# Stepwise replacements in a nanobody against a winged helix-turn-helix regulator

Target, a winged helix-turn-helix transcriptional regulator from Actinomycetota: MADDPGPVFAALADPTRREVVRLLARTPGLTASALAGELPVSRQAIAKHLVLLRDAGLAEAEHAGRETRYRLTPEPLTGAMAWMAEAGGRWDTRLDRLRRRL

Starting nanobody: QVQLQESGGGLVQAGGSLRLSCAASGSEFSIPTMGWYRQAPGKEREQVAGINSKGSTEYADSVKGRFTISRDNDTVYLQMNSLKPEDTAVYYCAASLLDEPPFSDDWDYWGQGTQVTVSS

Backbone model:
């Protein structure tokens, strides 16, 4: 039942895609053209990044007339965060057990 | 890098037909949204037809009933029937890597254009 976080980690490996995520978090509803104006990459590169974010479930489109506006869809991040928290928590628990014996 | 190549333009008599083609090459991704624009001398470029990944189409009022957009994978076509002198323009193919409305302001790639001339 738990979703595999691998696609989320793959999508976020690219530093430009992380900047796109940050921009959408700050300003929902940006168009691909607006994103291209904020970053030192081409319009075509932004389109490719948006395809990859959409495929990972991290972005979705909303049509407003002739415009397409993008927003962050954070649900897949929850699974990735839970995975990281579980891994970190188990490590912390092991460290706490060691400290108690010392 | 995506390249769009139009073909099928030319000179035709009023009332005649032409079929334009636009082949997309070099894309890492499927191309969900494609469209046709035209620009007559002294006029602004206008979208005449669009088609999305689900096959939904839209047309400009000036060409409804006369023009038909269709696609086969990464190739888009425009069948132009009952041509009028007012249809004389350079016709441009456009494509988006993103799923857009058939009529859209957001296009990633453009062709170089093909001339259509309709004589009286």
């Amino acid at each position: 039942m738990a979703d595999d976080p691998g696609p989320v980690f793959a999508a976020l490996a690219d530093p430009t895609r992380r900047e796109v995520v940050r921009l959408l978090a700050r300003t929902p509803g940006l168009t691909a053209s607006a994103l291209a104006g904020e970053l030192p990459v081409s319009r075509q590169a932004i389109a490719k990044h948006l395809v990859l974010l959409r495929d990972a479930g991290l972005a979705e489109a909303e049509h407003a007339g002739r415009e397409t506006r993008y927003r962050l869809t954070p649900e897949p991040l929850t699974g990735a965060m839970a995975w990281m928290a579980e891994a970190g928590g188990r490590w912390d628990t092991r460290l706490d057990r060691l400290r108690r014996r010392l | 890098q995506v390249q769009l190549q139009e073909s099928g333009g030319g000179l035709v008599q009023a009332g005649g037909s032409l079929r334009l083609s636009c082949a997309a090459s070099g894309s890492e991704f499927s191309i969900p949204t494609m469209g046709w624009y035209r620009q007559a001398p002294g006029k602004e470029r206008e979208q005449v037809a669009g088609i999305n990944s689900k096959g939904s189409t839209e047309y400009a009022d000036s060409v409804k009933g006369r023009f038909t957009i269709s696609r086969d994978n990464d190739t888009v076509y425009l069948q132009m029937n009952s041509l009028k002198p007012e249809d004389t323009a350079v016709y441009y193919c456009a494509a988006s890597l993103l799923d857009e409305p058939p009529f859209s302001d957001d296009w990633d790639y453009w062709g170089q254009g093909t001339q259509v001339t309709v004589s009286s």

The site on the target spans a helical face (Ala32, Arg43, Gln44, Ala47, Lys48, Leu50, Val51, Leu52, Arg54), strands (Ala59, Glu60, Ala61, His63, Glu67, Thr68, Tyr70) and a loop (Gly65, Arg66). The nanobody meets it mainly through CDR3. Numbering is sequential along each chain and follows no antibody scheme.

All structures and binding outcomes here come from computation, and none has been measured. Each step modifies the incumbent, the best design so far, and is compared with it.

## 1. Aspartate 106 to tyrosine

Replacing aspartate 106 with tyrosine is predicted to make the binder less potent than the starting design. In CDR3, Asp106 forms a salt bridge with target Arg43 and a hydrogen bond to the backbone of target Thr68. Tyrosine is bulky and neutral, so it cannot keep the charge pair, which may explain the loss. The variant has no reliable pose and is dropped.

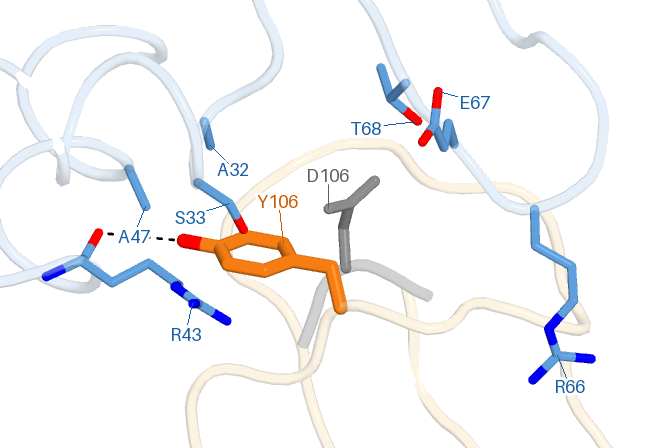
Aspartate 106 (gray) to tyrosine (orange), with target residues including Arg43, Arg66 and Thr68 (blue). Each close-up shows one of several predicted models, with close polar atoms joined by dashes; a bond that most other predictions lack is treated as absent in the text.

## 2. Isoleucine 31 to phenylalanine, serine 104 to glycine

Weaker binding is computed for isoleucine 31 to phenylalanine with serine 104 to glycine. Ile31 in CDR1 has no persistent target contact, while Ser104 in CDR3 hydrogen-bonds through its backbone to target Arg66. Glycine could keep that bond but may loosen the loop. The variant cannot be placed with confidence, and neither replacement can be singled out. The starting design stays.

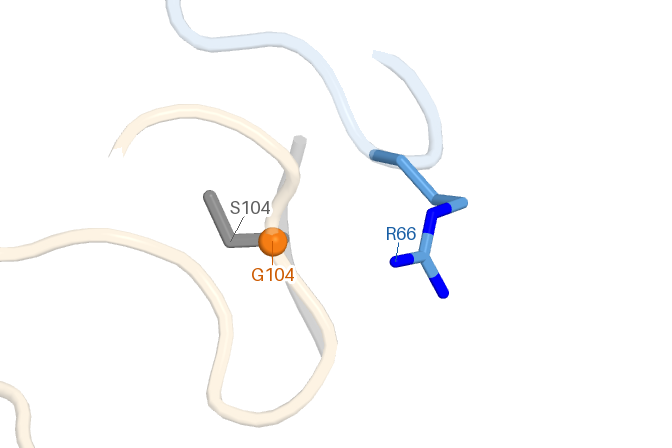
Serine 104 to glycine, with target Arg66.

## 3. Tryptophan 107 to leucine, tyrosine 109 to arginine

The mutant carries tryptophan 107 to leucine and tyrosine 109 to arginine; predicted binding is greatly diminished. In the incumbent's CDR3, Trp107 only grazes target Arg43, and Tyr109 rests against target Gln44. The new contacts are uncertain. An added positive charge may be unwelcome near target Arg43 and Lys48, or the aromatic rings may support the loop's shape. Neither replacement is kept.

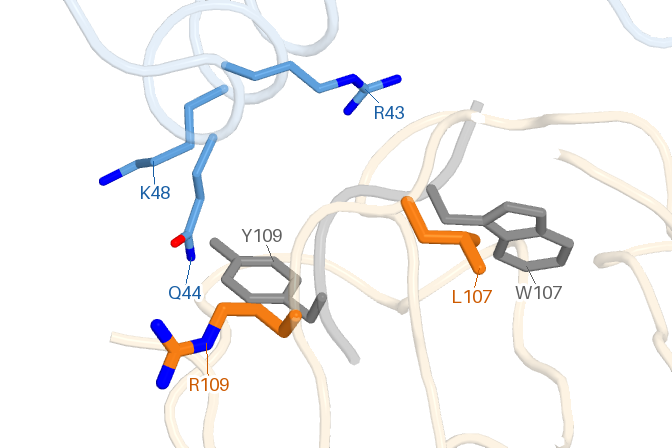
Tyrosine 109 to arginine and tryptophan 107 to leucine, with target Arg43, Gln44 and Lys48.

## 4. Leucine 98 to aspartate, aspartate 106 to leucine

Leucine 98 to aspartate with aspartate 106 to leucine is expected to render the binder far less potent. Leu98 in CDR3 lies on a hydrophobic patch of target Ala47, Leu50, Val51 and Tyr70. No dependable pose emerges, but the exchange plausibly puts a charge on that patch while removing the acidic partner of target Arg43. The incumbent stands.

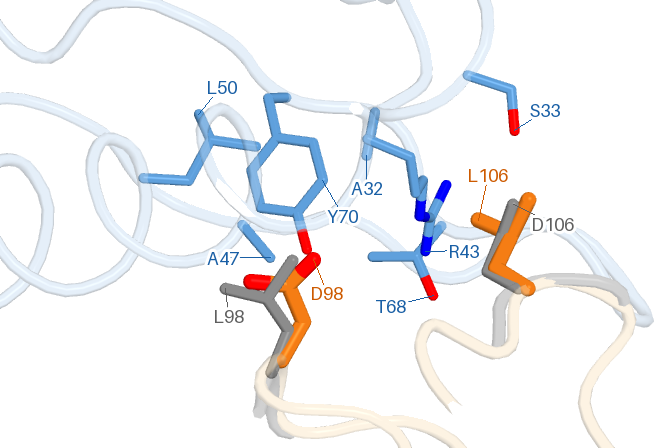
Aspartate 106 to leucine and leucine 98 to aspartate, overlaid on the earlier pose, with target Arg43, Ala47, Leu50 and Tyr70.

## 5. Proline 101 to asparagine, serine 104 to tyrosine

Much weaker binding is computed for proline 101 to asparagine with serine 104 to tyrosine. In CDR3, Pro101 packs against target His63, and the Ser104 backbone bonds to target Arg66. Losing proline's rigidity or adding tyrosine's bulk might disturb this stretch, but without a trustworthy pose the cause stays open. Both replacements are discarded.

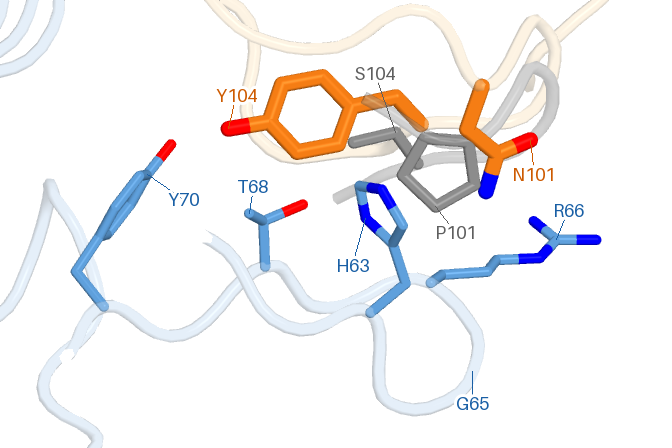
Proline 101 to asparagine and serine 104 to tyrosine, with target His63, Gly65, Arg66 and Thr68.

## 6. Proline 101 to arginine, serine 104 to histidine

The mutant carries proline 101 to arginine and serine 104 to histidine; predicted binding is enhanced. Binder Arg101 retains the packing against target His63 and adds hydrogen bonds to His63, Thr68 and the Gly65 backbone. Binder His104 keeps the backbone bond to target Arg66. Nearby, binder Asp99 takes over from Glu100 in bonding to target Thr68, and binder Asp106 trades its bond to that residue's backbone for packing. Binder Leu98 now also reaches target Arg54.

Arginine's length and hydrogen-bond donors appear to suit this polar surface, although the two replacements' contributions are not separated. Both pass into the new incumbent.

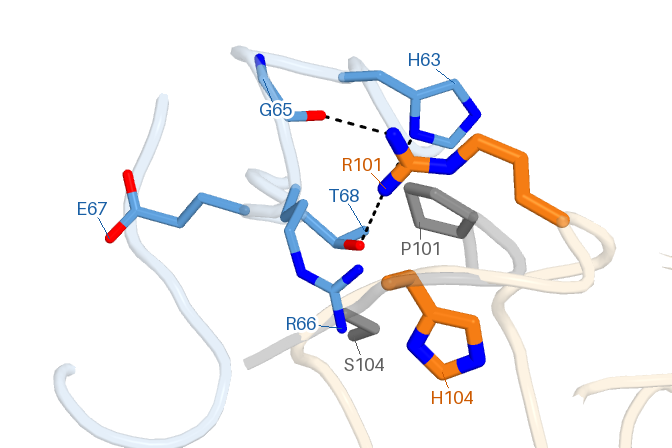
Proline 101 to arginine and serine 104 to histidine, with target His63, Gly65, Arg66 and Thr68.

## 7. Lysine 54 to arginine, arginine 101 to glutamate

Lysine 54 to arginine with arginine 101 to glutamate is predicted to leave the binder far less potent. In the binder's CDR2, Lys54 makes no lasting contact, and the arginine replacing it merely brushes target His63. Binder Glu101 still lies against His63 but loses the hydrogen bonds of Arg101. Framework residues Tyr37 and Gln47 also lose their bonds to target Arg66, and new contacts with target Ser33, Lys48 and Thr68 apparently do not compensate. The step 6 design remains the incumbent.

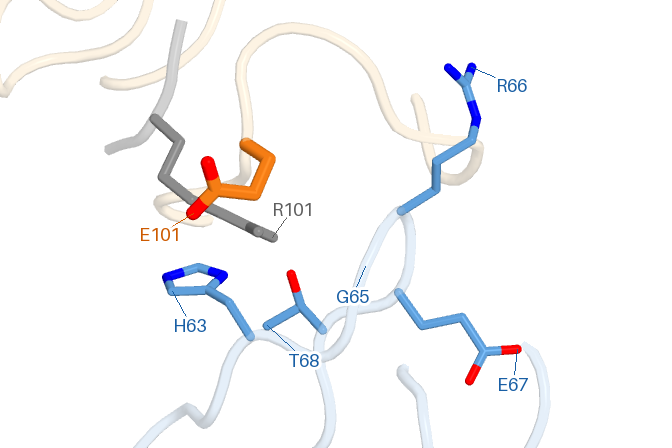
Arginine 101 to glutamate, with target His63, Gly65, Arg66 and Thr68.

## 8. Arginine 101 to glutamate

Computation gives much weaker binding for arginine 101 to glutamate alone. Packing against target His63 survives, but the hydrogen bonds from this position to target His63, Thr68 and Gly65 disappear. Binder Glu100 gains bonds to target Thr68 and Tyr70, while binder Asp99 and Asp106 lose theirs. Glutamate thus suffices for a large loss without the CDR2 change, probably because a carboxylate cannot donate hydrogen bonds as arginine does. Arg101 is retained.

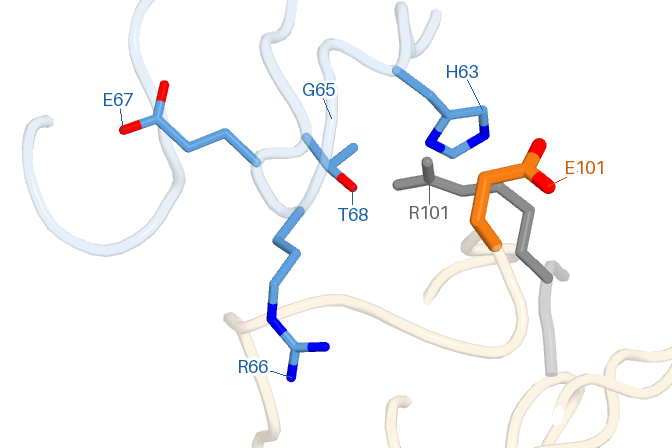
Arginine 101 to glutamate, with target His63 and Gly65 through Thr68.

## 9. Leucine 98 to tryptophan

The mutant carries leucine 98 to tryptophan; modelled binding is enhanced. Leucine touches target Ala47, Leu50, Val51, Arg54 and Tyr70. Tryptophan gives up Ala47, keeps the rest and extends to target Ala59, Glu60 and Ala61. Its broad ring seems to cover the surface between helix and strand more fully. Binder Arg101 also gains hydrogen bonds to the backbone of target Arg66 and Glu67, and binder Asp106 settles against target Tyr70. Trp98 joins Arg101 and His104 in the incumbent.

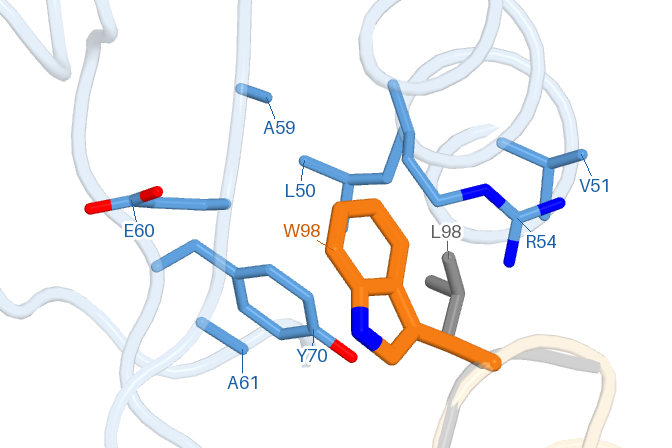
Leucine 98 to tryptophan, with target Leu50, Val51, Arg54, Ala59, Glu60, Ala61 and Tyr70.

## 10. Aspartate 106 to tyrosine

Aspartate 106 to tyrosine is expected to make this binder far less potent. Asp106 now pairs with target Arg43, packs against Thr68 and Tyr70, and hydrogen-bonds to Tyr70. As in step 1, tyrosine yields no reliable pose. The gains elsewhere in CDR3 apparently cannot substitute for a small acidic group here, and aspartate stays.

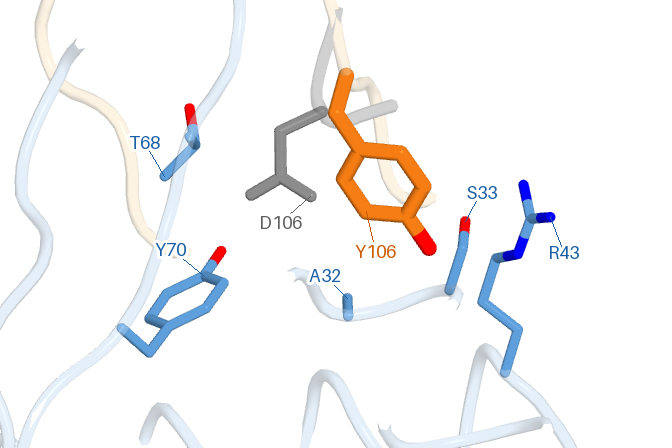
Aspartate 106 to tyrosine, with target Arg43, Thr68 and Tyr70.

## 11. Leucine 97 to asparagine, arginine 101 to glutamine

Much weaker binding is computed for leucine 97 to asparagine with arginine 101 to glutamine. In CDR3, Leu97 touches target Ala47, and Arg101 bonds along the target loop. Asparagine is less suited to nonpolar packing, and glutamine, though a hydrogen-bond donor, lacks arginine's reach and charge. Either could matter, and the variant's placement is uncertain. The incumbent is unchanged.

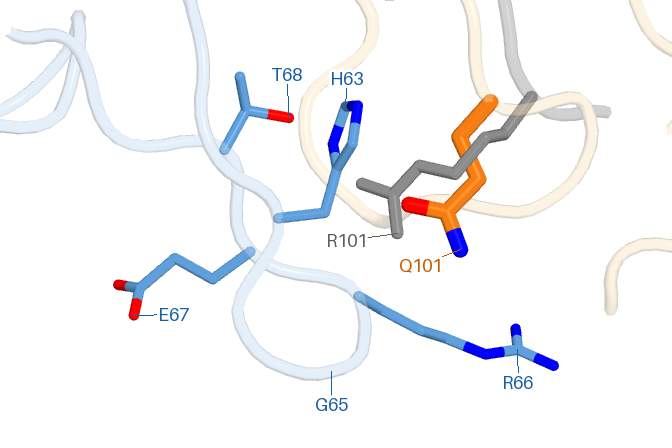
Arginine 101 to glutamine, with target His63 and Gly65 through Thr68.

## 12. Arginine 101 to glutamate

The mutant carries arginine 101 to glutamate; predicted binding is sharply diminished. Arg101 bonds to target His63 and Thr68 and to the backbone of Gly65, Arg66 and Glu67, where carbonyl oxygens would probably disfavor a carboxylate. The outcome echoes step 8, this time without a well-defined pose, and the replacement is dropped.

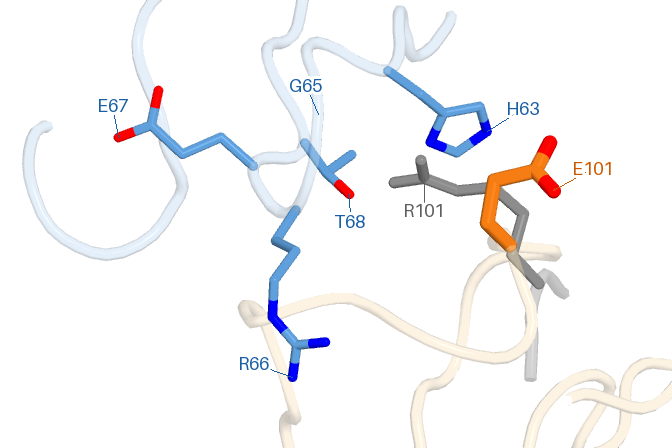
Arginine 101 to glutamate, with target His63, Gly65, Arg66, Glu67 and Thr68.

## 13. Aspartate 99 to serine, tyrosine 109 to valine

Aspartate 99 to serine with tyrosine 109 to valine is predicted to render the binder far less potent. In CDR3, Asp99 hydrogen-bonds to target Thr68, and Tyr109 lies against target Gln44. The smaller side chains may fall short of these partners, though their contacts cannot be established. As in step 3, the effect of losing Tyr109 is not isolated. Neither replacement is carried forward.

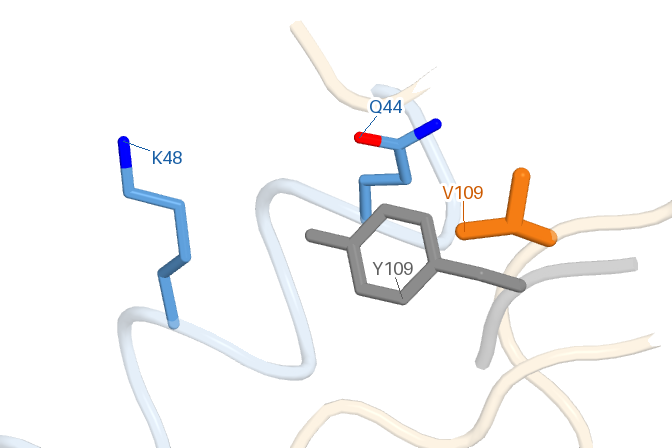
Tyrosine 109 to valine, with target Gln44 and Lys48.

## 14. Tryptophan 98 to lysine, aspartate 106 to glutamine

Computation gives much weaker binding for tryptophan 98 to lysine with aspartate 106 to glutamine. Lysine would exchange the ring covering target Leu50 and Val51 for a positive charge near target Arg54. Glutamine remains polar but cannot form the salt bridge with target Arg43. Both explanations are inferences, since no convincing pose results. The incumbent stands.

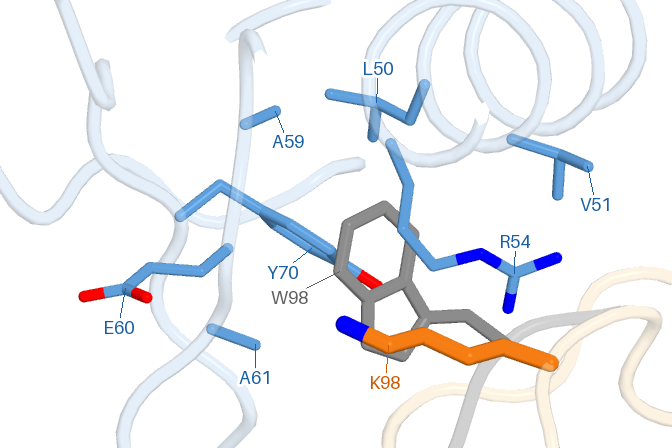
Tryptophan 98 to lysine, overlaid on the earlier pose, with target Leu50, Val51, Arg54 and Tyr70.

## 15. Aspartate 106 to valine

The mutant carries aspartate 106 to valine; modelled binding is greatly diminished. The variant cannot be positioned reliably. Valine is close to aspartate in size but can neither pair with target Arg43 nor hydrogen-bond to Tyr70 through its side chain. This suggests that lost charge and polarity matter here even without tyrosine's bulk. Asp106 is retained.

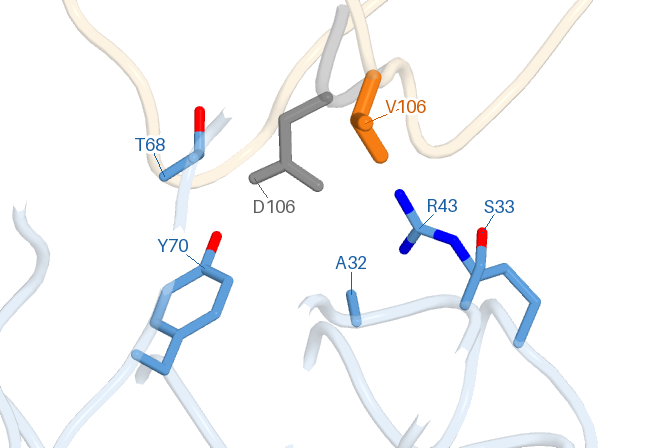
Aspartate 106 to valine, overlaid on the earlier pose, with target Arg43, Thr68 and Tyr70.

## 16. Leucine 97 to alanine, aspartate 108 to tyrosine

Leucine 97 to alanine with aspartate 108 to tyrosine is expected to leave the binder far less potent. Where binder Leu97 packs against target Ala47, alanine only skims the helix. Tyr108 in CDR3 keeps aspartate's contacts with target Gln44 and Ala47, and adds packing against Ala32 and a hydrogen bond to Tyr70, but forfeits the salt bridge with Arg43.

Binder Glu28 gains a salt bridge with target Lys48, while binder Phe29 leaves target Lys48 and Leu52, and binder Trp98 leaves target Val51. The losses presumably outweigh the gains, though they cannot be assigned to one replacement. Neither is kept.

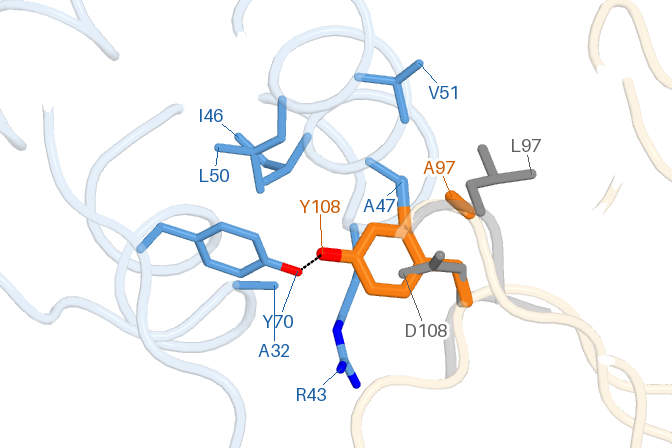
Aspartate 108 to tyrosine and leucine 97 to alanine, with target Ala32, Arg43, Ala47, Val51 and Tyr70.

## The resulting design and what the predictions favor

The best design comes from step 9 and combines leucine 98 to tryptophan, proline 101 to arginine and serine 104 to histidine. It is predicted to bind far better than the starting nanobody, with a confidently modelled interface.

Final sequence: QVQLQESGGGLVQAGGSLRLSCAASGSEFSIPTMGWYRQAPGKEREQVAGINSKGSTEYADSVKGRFTISRDNDTVYLQMNSLKPEDTAVYYCAASLWDERPFHDDWDYWGQGTQVTVSS

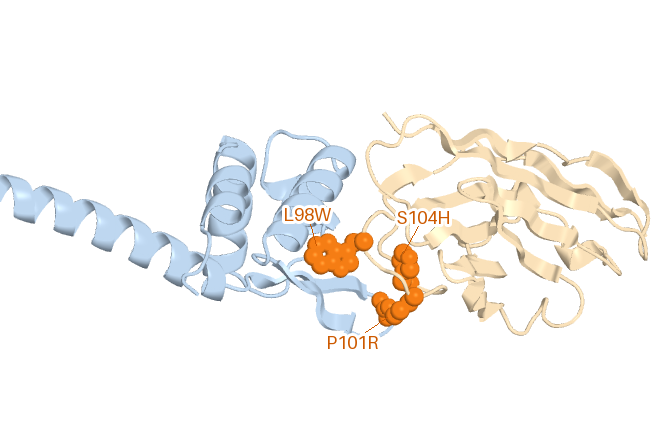
The whole final complex, with the target pale blue, the binder pale orange and the side chains that differ from the start as orange spheres.

The predictions favor a CDR3 with a large aromatic side chain at position 98, spanning the target from Leu50 and Val51 to Ala61 and Tyr70. At position 101 they favor arginine, a long, positive hydrogen-bond donor facing target His63, Thr68 and the backbone between them. At position 106 they favor aspartate, paired with target Arg43.

Binder Asp108 also pairs with Arg43, but the case for keeping it, like that for Leu97, Asp99, His104, Trp107 and Tyr109, rests on combined replacements. Binder Phe29 on the target helix, and binder Tyr37, Gln47, Phe103 and Asp105 around target Arg66, complete the modelled interface and are untested.

The predictions most clearly disfavor glutamate at position 101 and uncharged residues at 106. Combined replacements also caution against a charge at 98, losing the acid at 108, and giving up the packing side chains at 97 and 109.